The starting design is a 69-residue minibinder with four helices, modelled against a heme NO-binding domain-containing protein from Planctomycetota.

Target sequence: MKGVVFVELIDMVQEQMGLEVLETVLASVDSPSDGAYTAVGTYADQELYDIVAALSKETSLGANQLLYAFGKHLFARLSDRYPAQVGSVSNCFELLTSLEQVIHPNVKKLYPEATLPSFETTQHPDGSLEMRYKSPRGLPDLAEGLIQGCADWFNEPITIEREVVDTNGNEVIFRLRRGEDNGAT

Starting design: DFSRLFFNIFSELFEFLFFLFAQASGVDPEEMIRGFRELDRLYEEDEEEFEEALEEFFEEFGFDEFFFN

The two are predicted to dock like this:
């Protein structure tokens, strides 16, 4: 299980930040695995924390920016794995509005005290999408990364504005607007 | 505790996985939610027991294919 997270993190770093950054980060960590990670391997929790800390130091990216990047990477992995299913909806906004519609009734019925994140959506007349993110775990940067990854998959330029409702990141409103109107011109 | 951090990250991803997987398979959505509820229950218990349950959940619903391919 943890080995898959390591592989995905390493793939993200190499793909988005380059091999030199990855090698520097791995060299700076005293790892029992000596930088050789596999999807099926079992690794100590501290190894991942050390890698994330070294990555933050090397890139000068904070935890927020790393979570965002990881969210984008994870959505790309999802869409690569389930391309027919992602392609079953017409656009990014349709996918995002469908998330709550599919999961929320089952959670409410079977697990009403759930600690799952929620994404309540409201589509406005001007075509923008409002998404109210609520999560007791407070990972809004990861959530924004997933949303942006969705837009990227559909080749739909969007802008995302964030309104912080709770300073702990447990409640955030994302306001999505399309960058271009493909139907107008 | 990294096991809990890992589960928190997975929880964000879970809604997307649930949506995609429910469209792709005949697996009962209620079974997936019950499995997630069990993981939530075990979250507060022994870390090793939680990790084993998480691996079993991934295998049962085919989420391991997400990570291995």
């Amino acid at each position: 299980m943890k080995g898959v997270v390591f592989v995905e993190l390493i793939d993200m770093v190499q793909e988005q930040m380059g091999l030199e950054v990855l090698e520097t980060v791995l060299a700076s960590v005293d790892s029992p695995s000596d930088g050789a990670y596999t999807a099926v391997g079992t690794y100590a929790d501290q190894e991942l924390y050390d890698i994330v800390a070294a990555l933050s130091k090397e890139t000068s990216l904070g935890a927020n920016q790393l979570l965002y990047a990881f969210g984008k990477h994870l959505f790309a992995r999802l869409s690569d794995r389930y391309p027919a299913q992602v392609g079953s909806v017409s656009n990014c906004f349709e996918l995002l509005t469908s998330l709550e519609q599919v999961i929320h009734p089952n959670v409410k019925k079977l697990y009403p005290e759930a600690t799952l994140p929620s994404f309540e959506t409201t589509q406005h007349p001007d075509g923008s999408l409002e998404m109210r993110y609520k999560s007791p775990r407070g990972l809004p940067d990861l959530a924004e990364g997933l949303i942006q990854g969705c837009a990227d998959w559909f080749n739909e330029p969007i802008t995302i504005e964030r309104e912080v409702v709770d300073t702990n990141g447990n409640e955030v409103i994302f306001r999505l607007r399309r960058g271009e109107d493909n139907g107008a011109t | 505790d990294f096991s809990r951090l890992f589960f928190n990250i997975f929880s964000e991803l879970f809604e997307f996985l649930f949506f995609l997987f429910a469209q792709a398979s005949g697996v009962d959505p209620e079974e997936m939610i019950r499995g997630f509820r069990e993981l939530d229950r075990l979250y507060e218990e022994d870390e090793e027991e939680f990790e084993e349950a998480l691996e079993e959940f991934f295998e049962e619903f085919g989420f391991d294919e997400f990570f291995f391919n």

Helix 1 lays a row of hydrophobic side chains against the target's L78, L99, I103 and L146, while helix 2 meets the target from N106 to Y111. Helices 3 and 4 reach the target's amino terminus, and helix 4 also touches its R77 and R81. All structures and binding effects here are computed predictions, not measurements. Each trial alters the current lead, initially this design.

In trial 1, D40L is expected to hurt, and the variant cannot be placed reliably. The aspartate on helix 2 hydrogen-bonds to the target's Y111 and T115 and forms a salt bridge with its R137. A leucine side chain can do neither, which probably explains the setback.

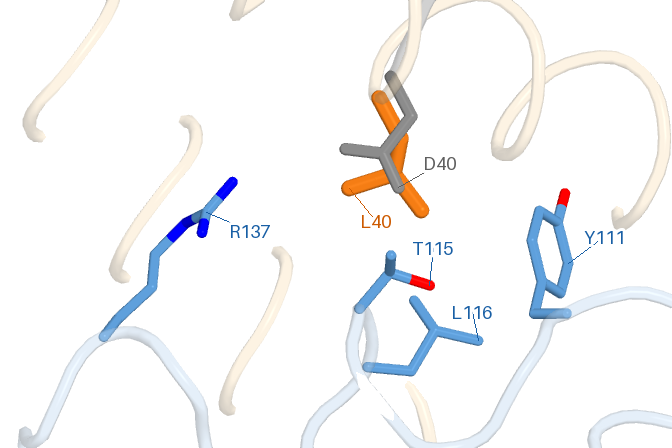
D40L beside target Y111, T115 and R137, with the old side chain gray, the new one orange and target residues blue. In every panel, a dashed line is a polar contact in that particular model; a bond that most other predictions lack is treated as absent in the text.

Trial 2 combines F2L, E15F and N69F, which together are expected to hurt and leave the pose uncertain. In the lead, F2 rests against target L48 and Y49, E15 lies near target E100, and N69 only grazes the target. Blame cannot be assigned to any single substitution.

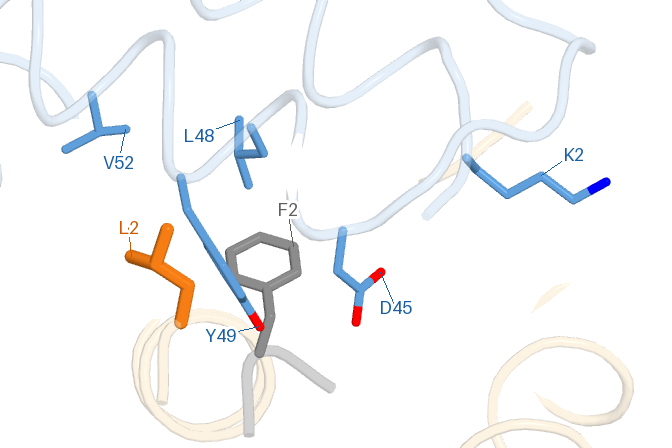
F2L near target K2, D45, L48 and Y49.

N8P, in trial 3, is expected to hurt, with no dependable placement. The asparagine hydrogen-bonds to target R137. Proline cannot keep that side-chain bond and may also distort helix 1.

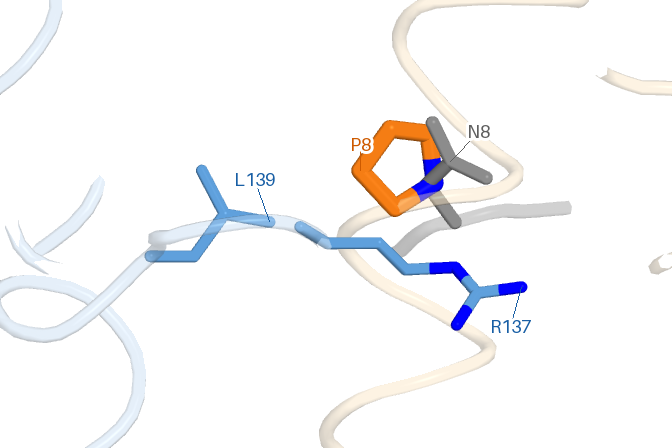
N8P with target R137 and L139.

Trial 4 makes E30R, a charge reversal expected to hurt; its binding mode is unresolved. The glutamate on helix 2 pairs with target K109, so arginine probably turns attraction into repulsion.

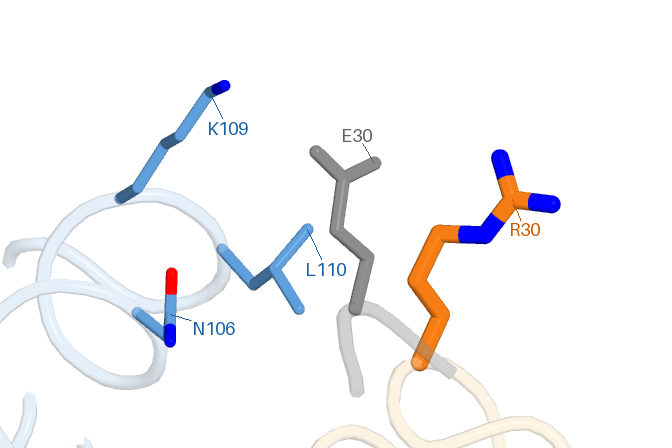
E30R beside target N106, K109 and L110.

With E55I in trial 5, little change is expected. Glutamate and isoleucine both lean on target M1 from helix 3, suggesting that this contact needs no charge.

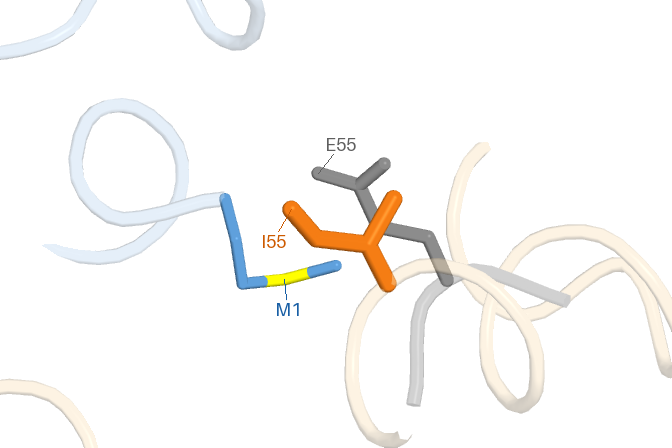
E55I next to target M1.

Trial 6 brings R37E, E47Y and E55D, a set expected to hurt and lacking a trustworthy pose. R37 on helix 2 hydrogen-bonds to the backbone of target L110, whereas E47 and E55 have only modest contacts near the target's amino terminus. Glutamate cannot replace arginine as a donor, making R37E a plausible but unisolated cause.

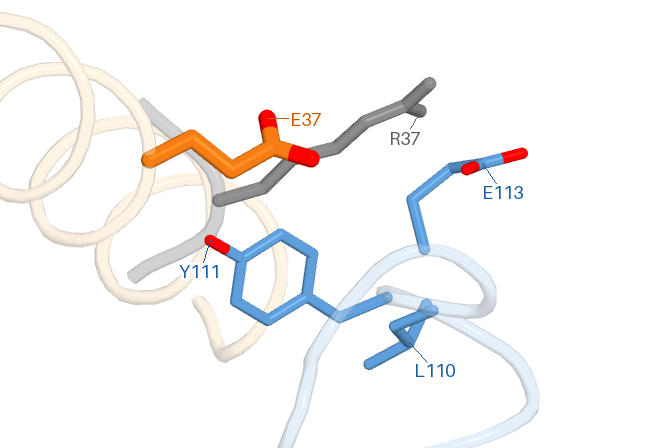
R37E with target L110, Y111 and E113.

F58Y, in trial 7, is expected to hurt, and its position on the target is uncertain. The phenylalanine on helix 3 lies against target M1. An added hydroxyl might suit a nonpolar setting poorly, but the contacts do not settle this.

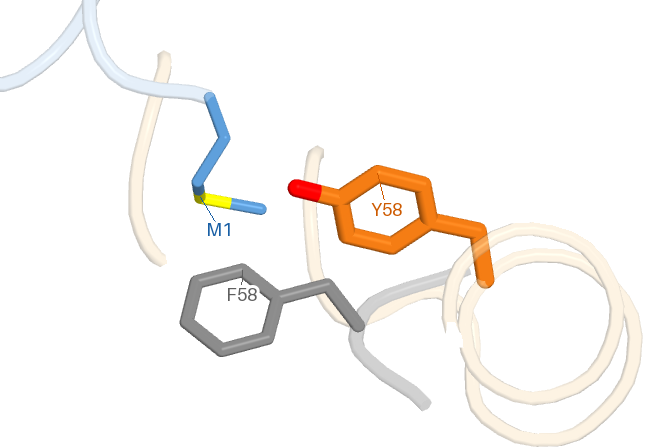
F58Y near target M1, with the variant laid onto the earlier design's pose.

Trial 8 introduces L20P and is expected to make little difference. The leucine in helix 1 touches target L78, Y82, Q85 and V86; the proline instead meets L99 and I103. New contacts from binder L17 and F19 may offset the losses.

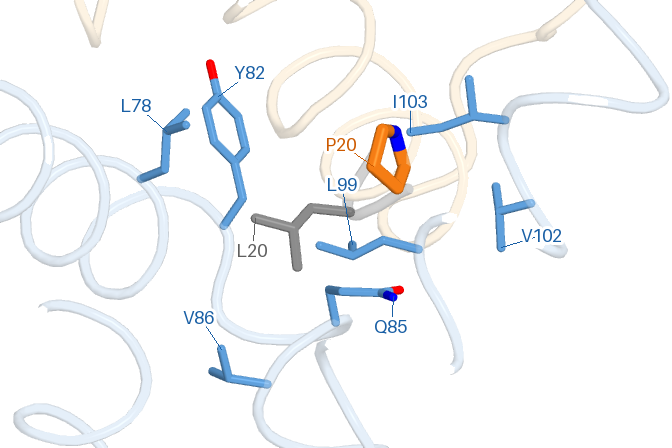
L20P among target L78, Y82, V86, L99 and I103.

In trial 9, F14L is expected to hurt, and no convincing pose emerges. The ring on helix 1 contacts target I103 and L116. Leucine is also hydrophobic, but may be too small to bridge them.

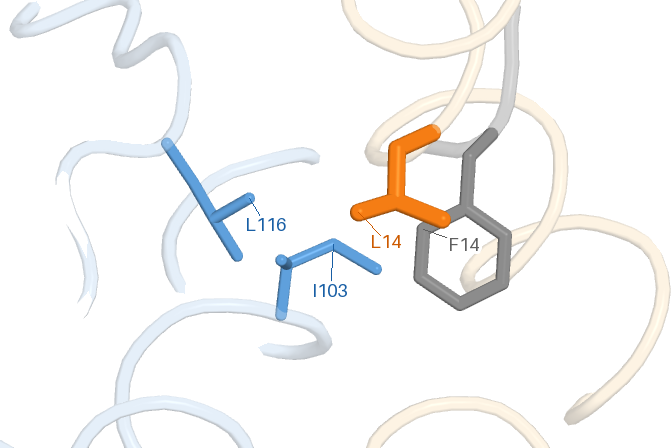
F14L with target I103 and L116.

Trial 10 makes E15P, which is expected to help greatly. The glutamate touches target I103 but sits close to the like-charged target E100. Proline removes that charge, keeps I103 and adds target P117. Relief of repulsion and a compact nonpolar fit probably outweigh proline's usual cost in a helix. Charge removal is no guarantee, since E15F also achieves it in trial 2, albeit with other changes. This variant becomes the current lead.

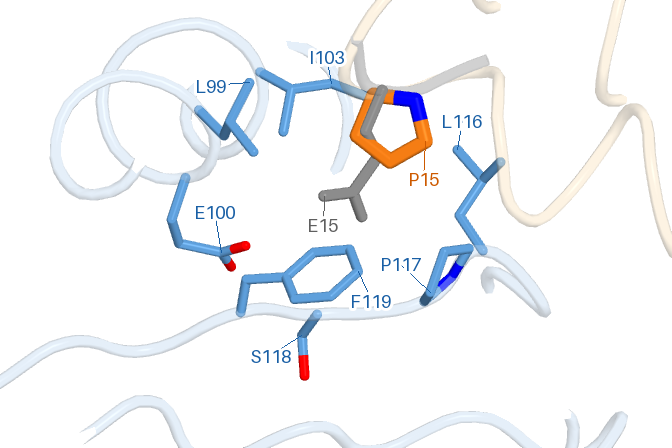
E15P near target E100, I103 and P117.

For E12D, in trial 11, the expected effect is about neutral. The glutamate in helix 1 hydrogen-bonds to target Y133 and S135. The shorter aspartate keeps Y133 but loses S135 and other neighbours, while a new hydrogen bond from binder Q23 to target S88 may compensate. The lead keeps E12.

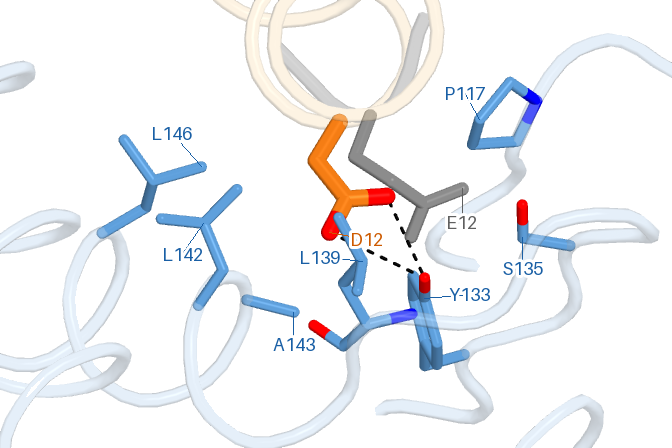
E12D with target P117, Y133, S135 and L142.

I33M is expected to hurt in trial 12. From helix 2, isoleucine fits against target I103, N106, V107 and L110. Methionine keeps V107 but shifts toward Y111 and L116, and binder F14 and P15 lose target I103. The longer side chain seems to unsettle this shared patch.

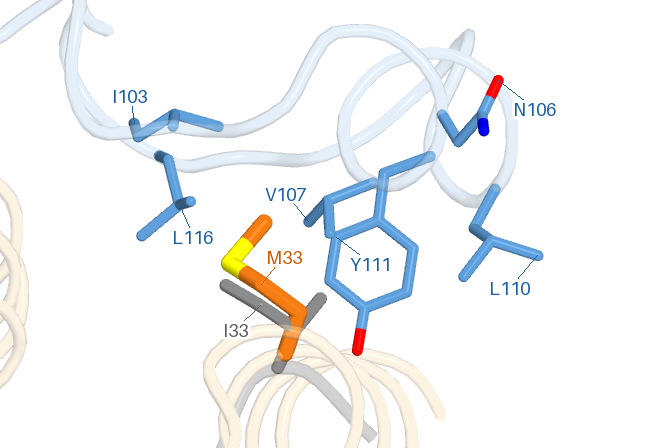
I33M among target I103, V107, L110, Y111 and L116.

Trial 13 joins E12Y, F18M and F19I in helix 1 and is expected to hurt badly. Y12 hydrogen-bonds to target S135 and the L139 backbone, but loses the bond to Y133. M18 gives up target V102 and N106, and I19 gives up target L95. Removing two aromatic rings may thin the hydrophobic interface, though the individual effects are inseparable.

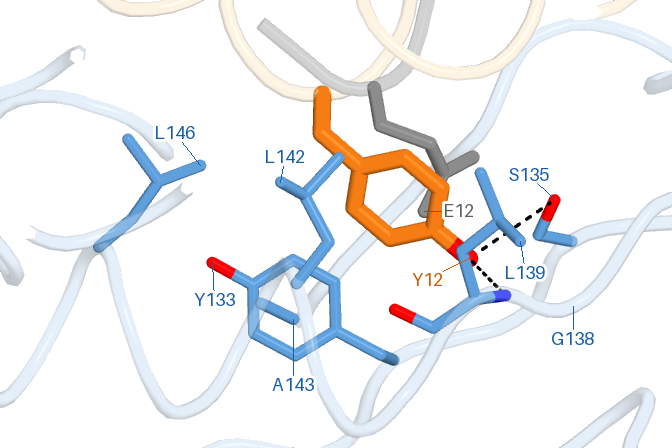
E12Y beside target Y133, S135, L139 and L142.

F18Y alone, in trial 14, is expected to leave binding much as it is. Tyrosine keeps the ring against target V102 and I103 and adds a hydrogen bond to N106. That bond may merely repay the cost of taking polar groups out of water. The lead is unchanged.

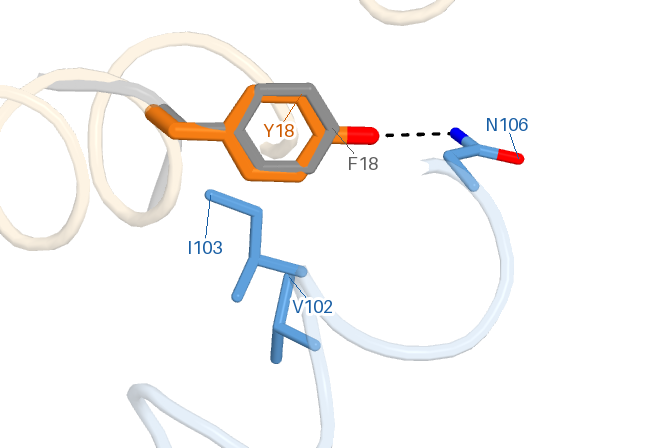
F18Y with target V102, I103 and N106.

Trial 15 makes F7W, which is expected to help and becomes the current lead. The phenylalanine in helix 1 only brushes target R137, and tryptophan has no consistent target contact. Binder E12 gains a salt bridge to R137 as binder N8 loses its hydrogen bond there. Any benefit appears indirect, and the contacts leave its cause unclear.

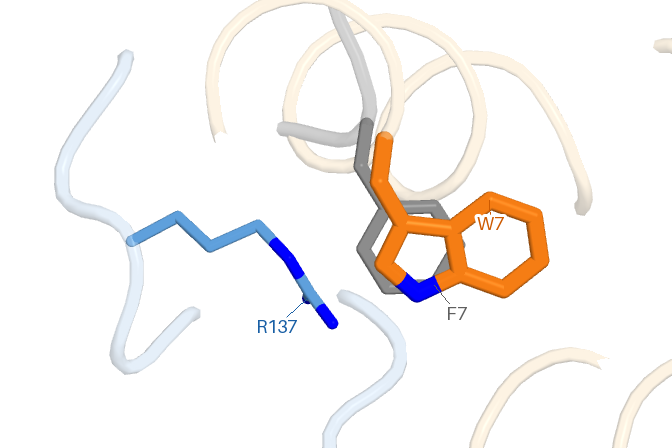
F7W near target R137.

S11Q, F18Y and L20F come together in trial 16 and are expected to help. Q11 touches target R137 as serine did, and Y18 again hydrogen-bonds to target N106. F20 retains target L78, Q85 and V86, adds F75, S79 and Y82, and makes a backbone hydrogen bond to Q85. Better filling of this pocket is a likely contributor, but L20F is never tested alone. All three are carried forward.

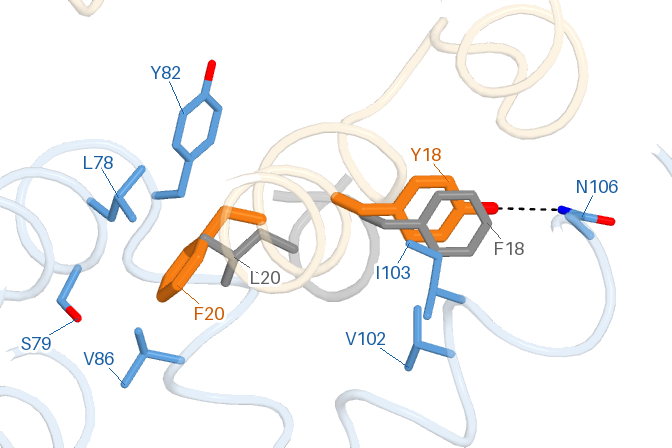
L20F and F18Y with target L78, Y82, V86, V102 and N106.

In trial 17, D1I, F21V and I33L are jointly expected to hurt. I1 scarcely reaches the target, V21 keeps target Y82 but loses L78, and L33 loses target I103. Either hydrophobic loss could matter, and the second echoes I33M.

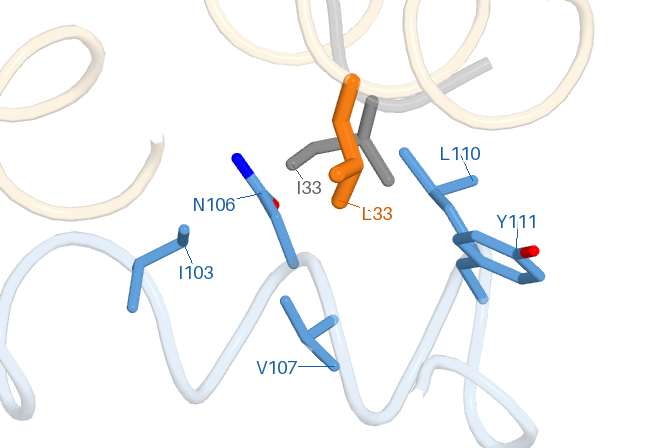
I33L among target I103, N106, V107 and L110.

The best design overall comes from trial 16 and carries F7W, S11Q, E15P, F18Y and L20F. It is predicted to bind far better than the start, with a confidently modelled interface.

Final design: DFSRLFWNIFQELFPFLYFFFAQASGVDPEEMIRGFRELDRLYEEDEEEFEEALEEFFEEFGFDEFFFN

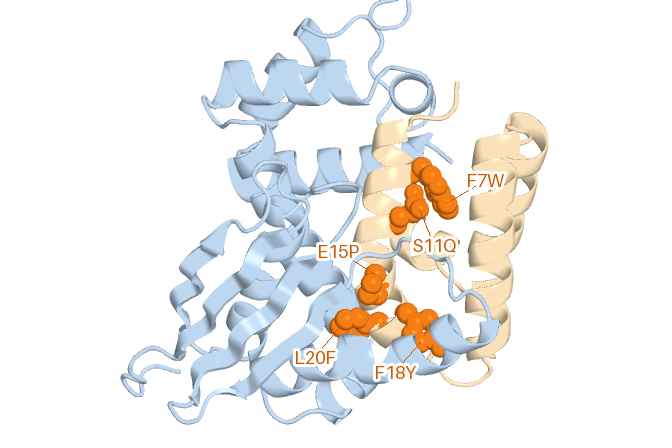
The whole final complex, with the target pale blue, the binder pale orange and side chains that differ from the start as orange spheres.

For this target, the predictions favor a broad hydrophobic face on helix 1. Binder L13, F16, L17 and F19 cover the surface around target L78, L99 and L146, with aromatic rings at 14 and 18 against target I103. Position 15 suits a compact, uncharged proline beside target P117, away from any repulsion by E100. The best design also has phenylalanines at 20 and 21 near target L78 and Y82, and tryptophan at 7, whose role is unexplained.

Around that face, the predictions favor matched polar partners: an acid at binder 12 for target Y133, asparagine at 8 near target R137, glutamate at 30 for target K109, and aspartate at 40 for target Y111. Arginine at 37 supplies a donor for the target's L110 backbone, though its value is not isolated. Isoleucine at 33 and phenylalanine at 58 are worth keeping, while 55 tolerates isoleucine. The changes to avoid are reversing a paired charge, making position 40 hydrophobic, shrinking the interface rings, and assuming that a proline suited to position 15 will also suit position 8.